# Designing a minibinder for threonyl-tRNA synthetase

The target is threonyl-tRNA synthetase from Methanofollis.

Target sequence: MERDDTRKEGLIVLGCPEAPAQVSLAVHLAHGLRRSGYVPVVTGNPSARHLLAMADPEHHYIGEMLDLDRCIEDIAAGEHDYALTFVLVHRESGVSYAGTLSVVSTGRVIAVVFGKEAEVLASLIDFECEKVVAQVVHNPMPLKKAIDRVMKWDV

Starting binder: SSKEEQMRAVVDEFERKSGKHSKRAKKKLEELLKSGASDKEIKQLFKAYVFVLQIMGRRPPQRLIDILNQ

Computed backbone of the complex, before any changes:
Amino acid sequence: MERDDTRKEGLIVLGCPEAPAQVSLAVHLAHGLRRSGYVPVVTGNPSARHLLAMADPEHHYIGEMLDLDRCIEDIAAGEHDYALTFVLVHRESGVSYAGTLSVVSTGRVIAVVFGKEAEVLASLIDFECEKVVAQVVHNPMPLKKAIDRVMKWDV
Amino acid sequence: SSKEEQMRAVVDEFERKSGKHSKRAKKKLEELLKSGASDKEIKQLFKAYVFVLQIMGRRPPQRLIDILNQ
């Protein structure tokens, strides 16, 4: 029996719910993950997950939403693996999550850095981690395009 | 104490506090030791597992906090 299909999960780590572009970016990532053959899994604090759930009420994009602390604990313990992880970074806490996941995950980890302080946040990512950086606050399109180019989702 | 002892201490603390066997943490430690890890890589491993302990609501022992702040 082949096990590879059950290991194709993509994780999206939400940042602070106050970021105006975050919900649109998360939906875009979930859609891109599905088109690439991944099951999208979302984690984040309860408020961030709630806002995203309101944007995907029929669950067209999101496969599962997980408690943030438990999700990270399970990854660090090796009880769950994600082949691909996007960390949405618009506050310094996102830098901490990206740094932790870049160490404890066995898969590919990409920090998606945005907001008006995106360059400062990117400079705080002084550890080895793939980054997609765009100084966007409300209009997510430049960042979506940058993500699609990195992921080769733009055919 | 040596960098290896520090890395083992944080991995051991994670296993003890989490109540879970963590072959991932020990495997990562062994990979870093075999590769001749830089000081930066060792510090990043240490920071990551201290951070995990903090988000679990588990207070790291003071000796680990002191090492992090050096």

Every structure here is computed, and every verdict on binding is a prediction drawn from a modeled interface, not a measurement.

## 1. Y49F

What happens when Y49F removes a hydroxyl from the binder's third helix?

Prediction: The variant comes out behind the starting design, which stays. Y49 rests against target V104, whereas F49 finds no lasting partner. The hydroxyl may help hold the ring in position.

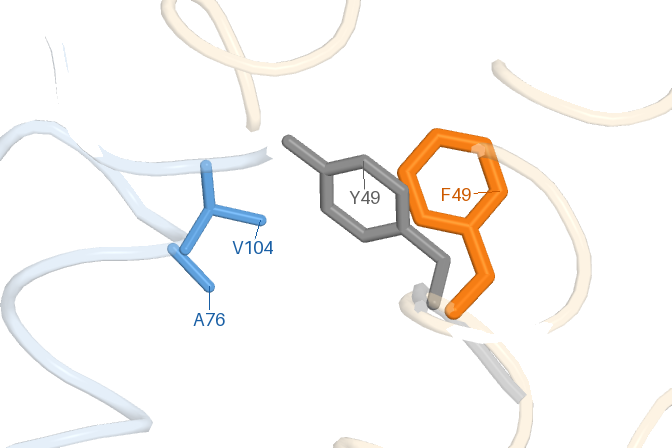
Y49F is shown near target A76 and V104, with the old side chain gray, the new one orange and target residues blue. Throughout, dashed lines are the polar contacts of just the one model drawn; some don't hold up in repeat predictions, and the text doesn't count them.

## 2. S22T+L45V

How does the binder fare with S22T+L45V, in the loop before helix 2 and in helix 3?

Prediction: The pair comes out ahead and becomes the best design so far. The smaller V45 still meets target V103, while T22 gives up serine's packing against target A77 and only grazes A76. Nearby, binder K23 now lies against target A77, and binder R24 gains a backbone hydrogen bond with target A76, though it loses a bond to I75. Binder F14 leaves the target. The loop region may sit better this way, but neither edit can be credited alone.

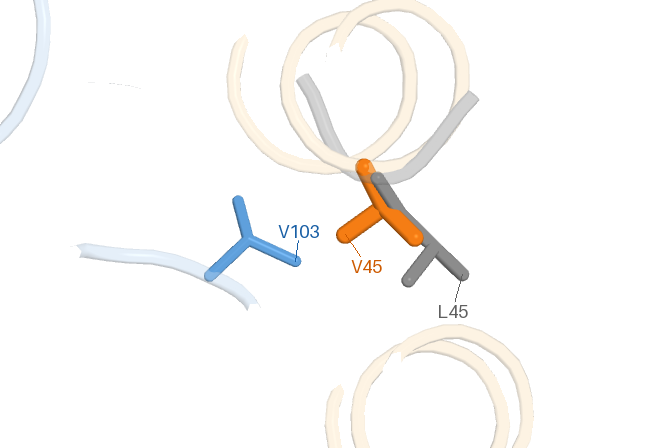
L45V is shown beside target V103.

## 3. R24F

Can an aromatic ring replace arginine in helix 2, as in R24F?

Prediction: This variant falls far behind and is dropped. R24 lies along target A76, G78 and V104 and forms a salt bridge with D81. F24 touches target A76, V103 and V104, but both the salt bridge and the backbone bond to A76 are gone. Hydrophobic contact apparently cannot replace a long, flexible side chain with a polar tip.

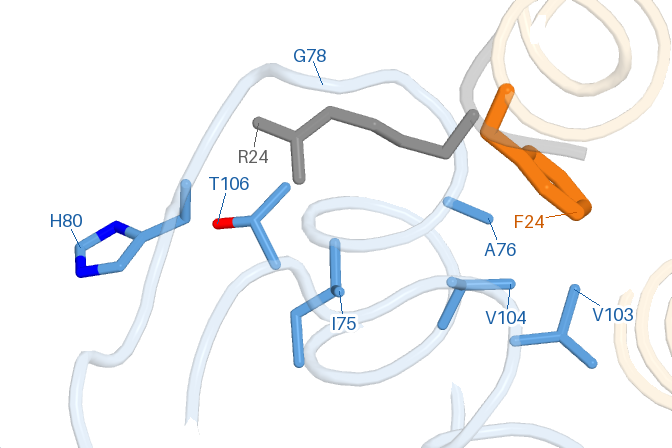
R24F is shown among target I75, A76, G78, H80, V103, V104 and T106.

## 4. K20R

Does it matter if K20R exchanges one positive loop residue for another?

Prediction: The two come out about level, and K20 stays. Either side chain forms a salt bridge with target E79. Arginine loses lysine's contact with target A77, at no evident net cost.

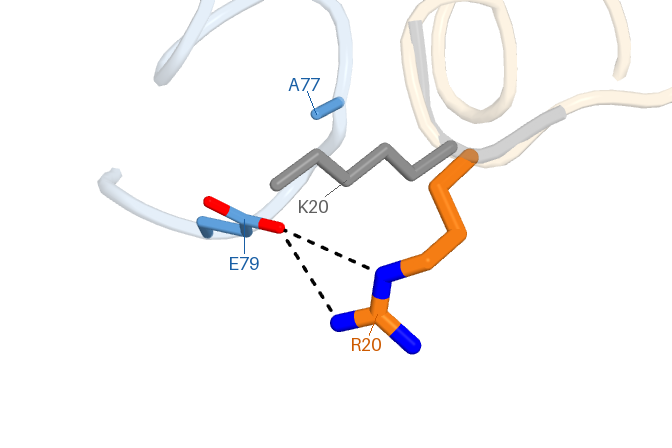
K20R is shown with target A77 and E79.

## 5. A48Q

What follows when A48Q puts a longer, polar side chain on helix 3?

Prediction: The variant lands far behind, so alanine remains. A48 nestles against target T100 and V103, and with glutamine the binder cannot be placed reliably. The likely reason is space: where helices meet closely, a methyl group fits but a longer amide may force them apart.

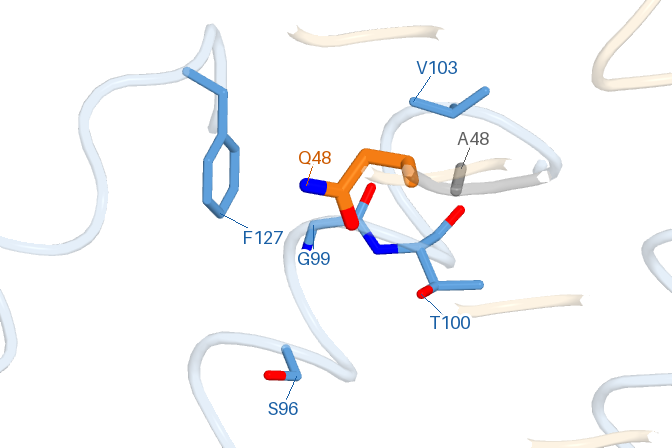
A48Q is shown with target S96, G99, T100, V103 and F127.

## 6. H21R+F51S+I55A

What comes of H21R+F51S+I55A, which adds a positive charge to the loop and shortens two side chains on helix 3?

Prediction: The combination comes out far behind and is discarded. Before the edits, F51 covers target S96, Y97 and T100, I55 meets target D69 and I72, and H21 only brushes the surface. Afterward, no dependable bound arrangement emerges. Losing two large hydrophobic groups is a plausible cause, though H21R may contribute.

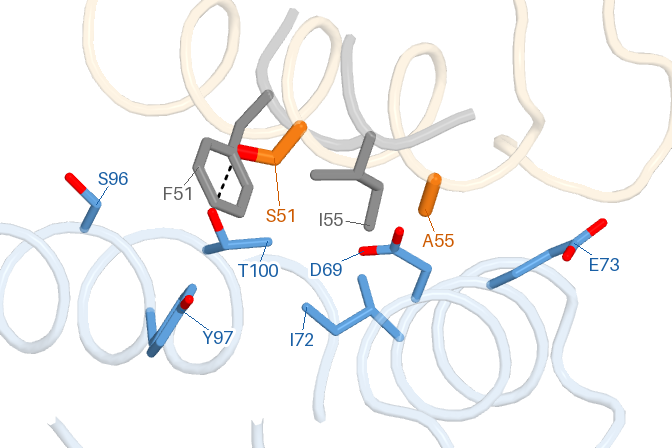
F51S and I55A are shown with target D69, I72, E73, S96, Y97 and T100.

## 7. H21E+K27E+K47R

Where does H21E+K27E+K47R leave the design, with glutamates in the loop and helix 2 and an arginine in helix 3?

Prediction: It comes out far ahead, and all three edits carry forward. E21 makes a backbone-to-backbone hydrogen bond with target A77, and binder K23 makes another with target A76. Neither E27 nor R47 holds a lasting contact, and the salt bridges from binder K20 and R24 disappear. Closer backbone pairing may outweigh those losses, but each edit's share is unknown.

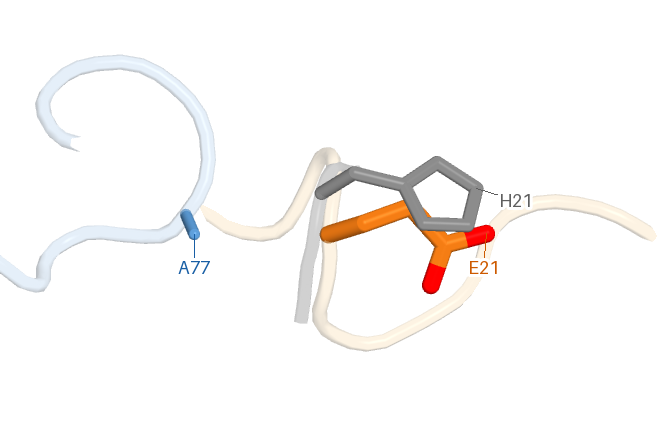
H21E is shown next to target A77.

## 8. E21F+V52T

How does E21F+V52T do, making the loop more hydrophobic and helix 3 more polar?

Prediction: It comes out behind the best design so far and is set aside. F21 keeps the backbone bond to target A77. T52 meets target I72 where valine meets A76, and binder I55 shifts from target E73 toward L68 and Y97. Binder Q44 also loses its hydrogen bond to target G99. Helix 3 seems to settle differently, though either edit could be responsible.

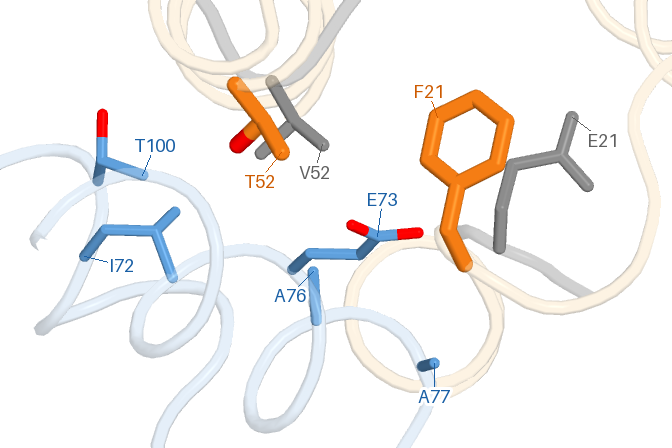
E21F and V52T are shown with target I72, E73, A76, A77 and T100.

## 9. R24E+Q44M

What if R24E+Q44M reverses a charge on helix 2 and removes an amide from helix 3?

Prediction: The variant ends far behind, and neither edit is kept. In the best design so far, R24 contacts target A76, G78 and V104, while Q44 bonds to the backbone of target G99 and leans on F127. The variant has no trustworthy placement. A glutamate near target D81 could be repelled, but the effect of R24E is not isolated.

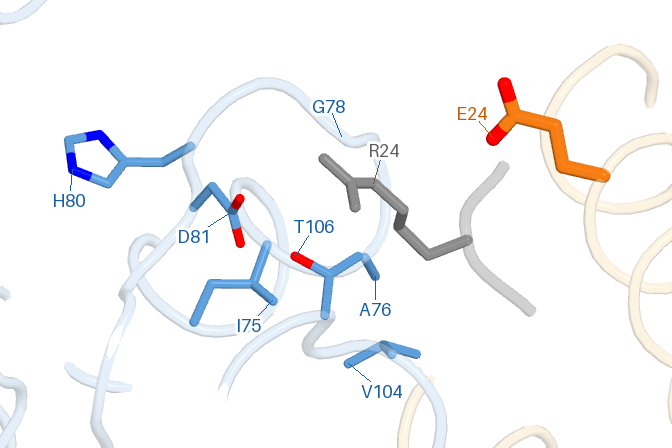
R24E is shown with target I75, A76, G78, H80, D81, V104 and T106, with the variant laid onto the earlier design's pose.

## 10. R8K+E21H+Q44N

What is the effect of R8K+E21H+Q44N, spread over helix 1, the loop and helix 3?

Prediction: This set comes out behind and is not adopted. Binder position 8 has no lasting target contact with either residue. H21 loses the backbone bond to target A77, and the shorter N44 loses the bond to target G99, only skimming V103, D126 and F127. Either loosened contact might contribute.

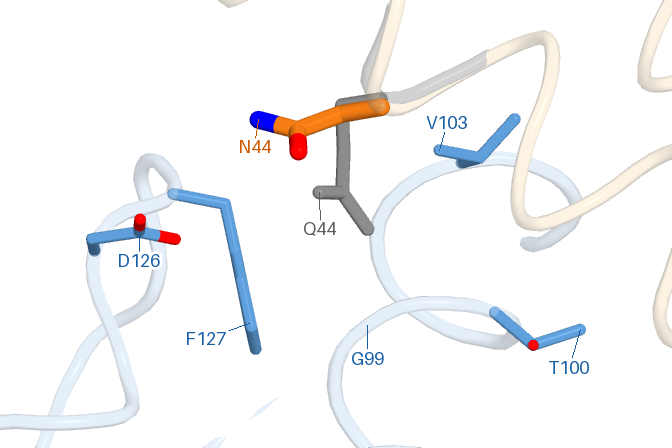
Q44N is shown with target G99, T100, V103, D126 and F127.

## 11. K28I+Q44S

How does the design respond to K28I+Q44S, a branched residue on helix 2 and a small one on helix 3?

Prediction: It drops far behind, so both edits are left out. K28 touches target V103, and Q44 reaches target G99 and F127. With both replaced, the binder's position becomes uncertain. Lost reach is a possible cause, but there are no reliable new contacts to check it against.

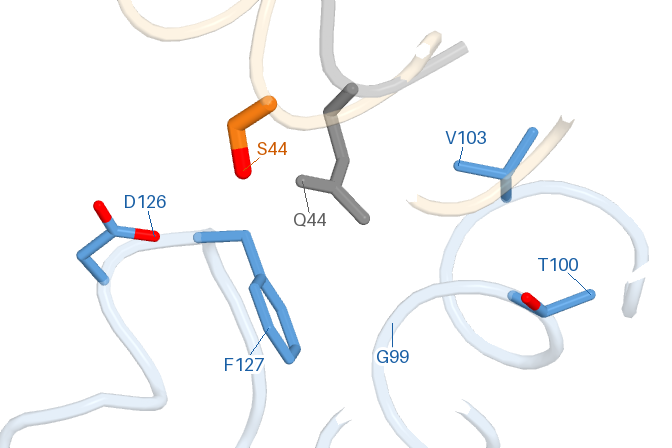
Q44S is shown with target G99, T100, V103, D126 and F127, with the variant superimposed on the earlier design's pose.

## 12. R8K+Q44N+V45L

What does R8K+Q44N+V45L do, revisiting two edits while restoring leucine to helix 3?

Prediction: The variant comes out far behind and goes no further. K8 stays clear of the target, N44 again lacks the bond to target G99, and L45 meets target V103 as valine does. Binder I55 loses target E73, while binder K20 regains its salt bridge to target E79. Together with variants 2 and 10, this hints that valine fits position 45 better, although no comparison isolates it.

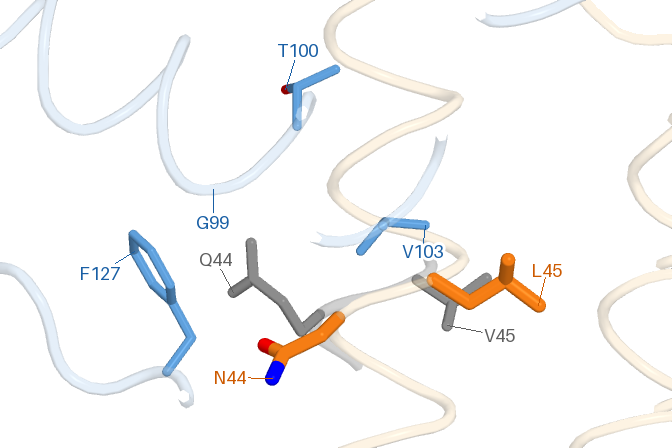
Q44N and V45L are shown with target G99, T100, V103 and F127.

## 13. V10A

Does trimming a side chain on helix 1 with V10A make a difference?

Prediction: The edit comes out ahead and joins the best design so far. Neither valine nor alanine is in regular contact with the target, and binder Q44 actually loses its hydrogen bond to target G99. The contacts do not explain the gain; a change in the binder's own packing is one possibility.

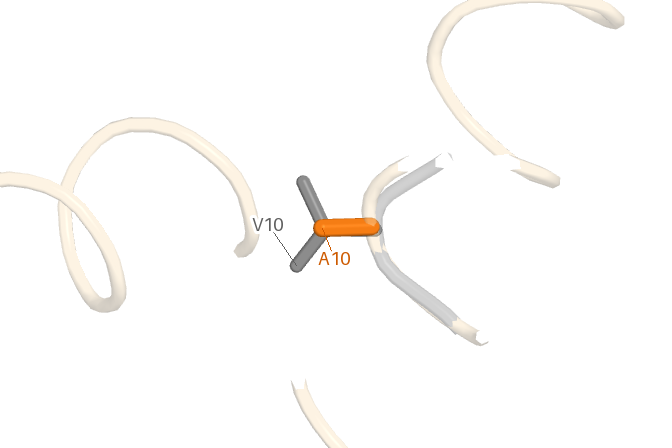
V10A is shown with no target residue close enough to draw.

## 14. E21P+K34A

What happens with E21P+K34A, a proline in the loop and an alanine in helix 2?

Prediction: The pair finishes far behind and is dropped. P21 loses the backbone bond to target A77, and binder I55 parts from target E73. Binder position 34 has no lasting partner either way. Proline restricts the backbone and lacks an amide hydrogen, so it may distort the loop, though K34A cannot be cleared.

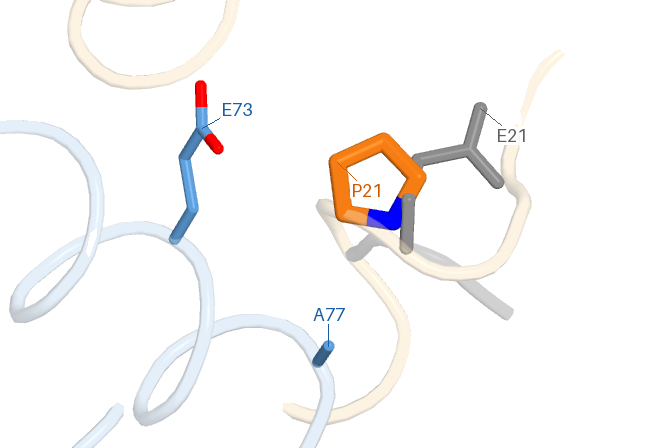
E21P is shown with target E73 and A77.

## 15. E21Q+Q44N

How does E21Q+Q44N compare, neutralizing a loop charge and shortening the amide on helix 3?

Prediction: It comes out about even, leaving the best design so far unchanged. Q21 lacks the backbone bond to target A77, and N44 only grazes target V103 and F127. Neither that bond nor glutamine at 44 therefore seems indispensable, a reason for caution in blaming them for earlier setbacks.

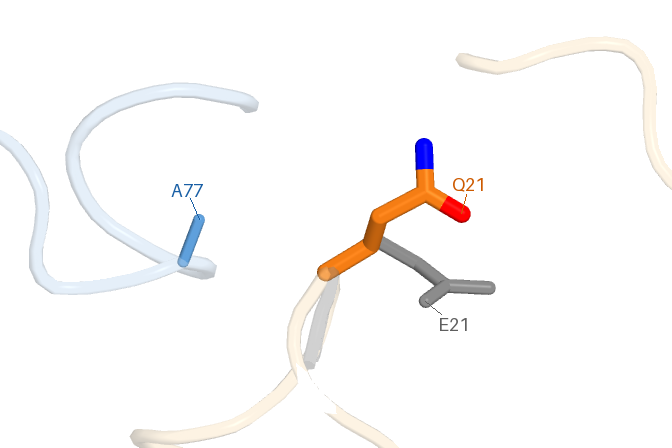
E21Q is shown beside target A77.

## 16. E21R

What does reversing that loop charge with E21R bring?

Prediction: The variant comes out far behind, and E21 stays. R21 lies against target A77 and forms a salt bridge with E79, but loses the backbone bond to A77. Binder Q44 regains its bond to target G99. Since the Q21 variant tolerates losing the A77 bond, contacts alone do not explain this result. Arginine's bulk or charge may be awkward beside binder K20, K23 and R24.

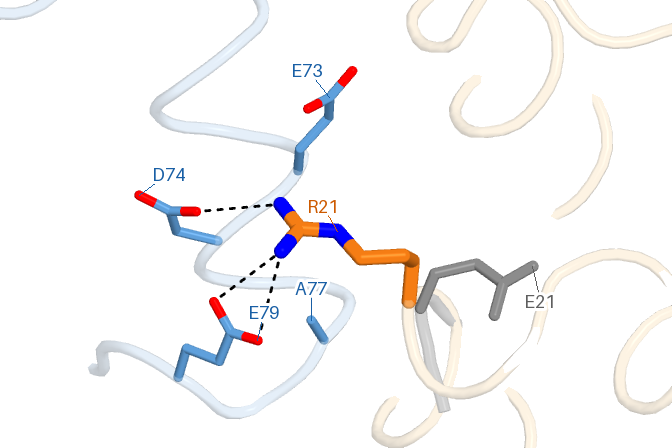
E21R is shown with target E73, D74, A77 and E79.

## 17. R24Y

Can a ring with a polar tip serve on helix 2, as in R24Y?

Prediction: Tyrosine puts the design far behind, so arginine is retained. R24 hydrogen-bonds to the backbones of target A76 and V104 and also lies against G78 and T106. Y24 merely brushes target A76, A77 and G78, and binder E21 and K23 lose their backbone bonds too. This suggests that arginine anchors the whole segment.

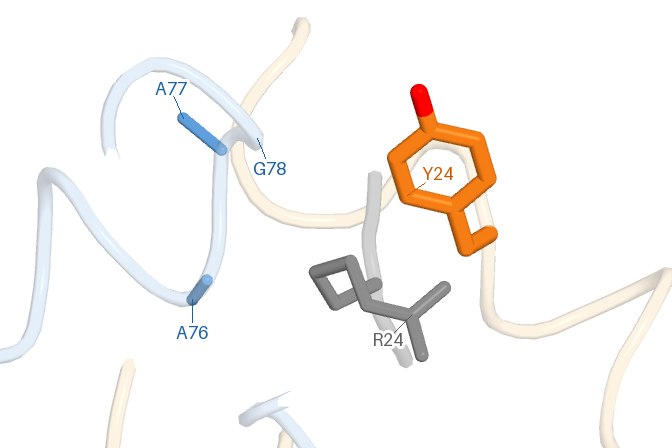
R24Y is shown with target A76, A77 and G78, with the old binder laid onto the new pose.

## 18. K23E+Q44I

What results from K23E+Q44I, a charge reversal on helix 2 and a hydrophobic residue on helix 3?

Prediction: The variant comes out roughly level and is not carried forward. E23 keeps the backbone bond to target A76 but loses the packing against A77, and I44 meets target F127 as glutamine does. Target D126 trades its contacts with binder K40 for a salt bridge with binder R47. These changes may simply offset one another.

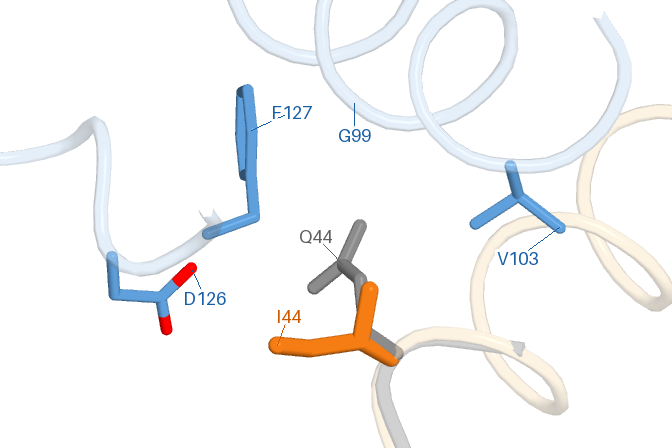
Q44I is shown with target G99, V103, D126 and F127.

## What this target wants from a binder

The best design overall carries V10A+H21E+S22T+K27E+L45V+K47R. It comes out far ahead of the start in the prediction, with a confidently modeled interface.

Final binder: SSKEEQMRAAVDEFERKSGKETKRAKEKLEELLKSGASDKEIKQVFRAYVFVLQIMGRRPPQRLIDILNQ

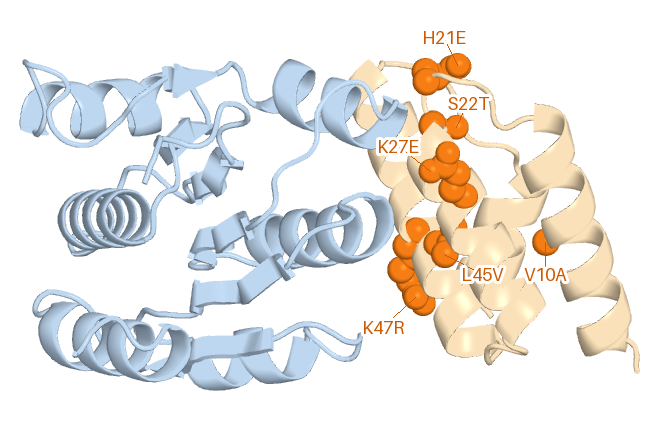
The final complex is shown with the target pale blue, the binder pale orange and side chains that differ from the start as orange spheres.

The predictions favor a closely fitted, largely hydrophobic face on binder helix 3. Keep position 48 small against target T100 and V103, and probably keep a compact valine at 45. Binder F51 covers target S96, Y97 and T100, while binder V52, I55 and M56 line the target helix from D69 to A76. Variants that put polar or smaller residues at 51, 52 or 55 fall behind, though always with other edits. Tyrosine is preferred to phenylalanine at 49.

They also favor backbone pairing of binder residues 21, 23 and 24 with target A76 and A77. Arginine at 24 is a clear preference, with both aromatic replacements far behind. Glutamate suits 21 and glutamine appears tolerable, whereas arginine, and possibly proline, should be avoided.

At the edge of the site, binder K28 meets target V103, binder K40 holds target D126, and binder position 44 touches target F127, apparently with some freedom of side chain. An added salt bridge does not by itself promise better predicted binding, and a position away from the interface, such as binder A10, can still matter.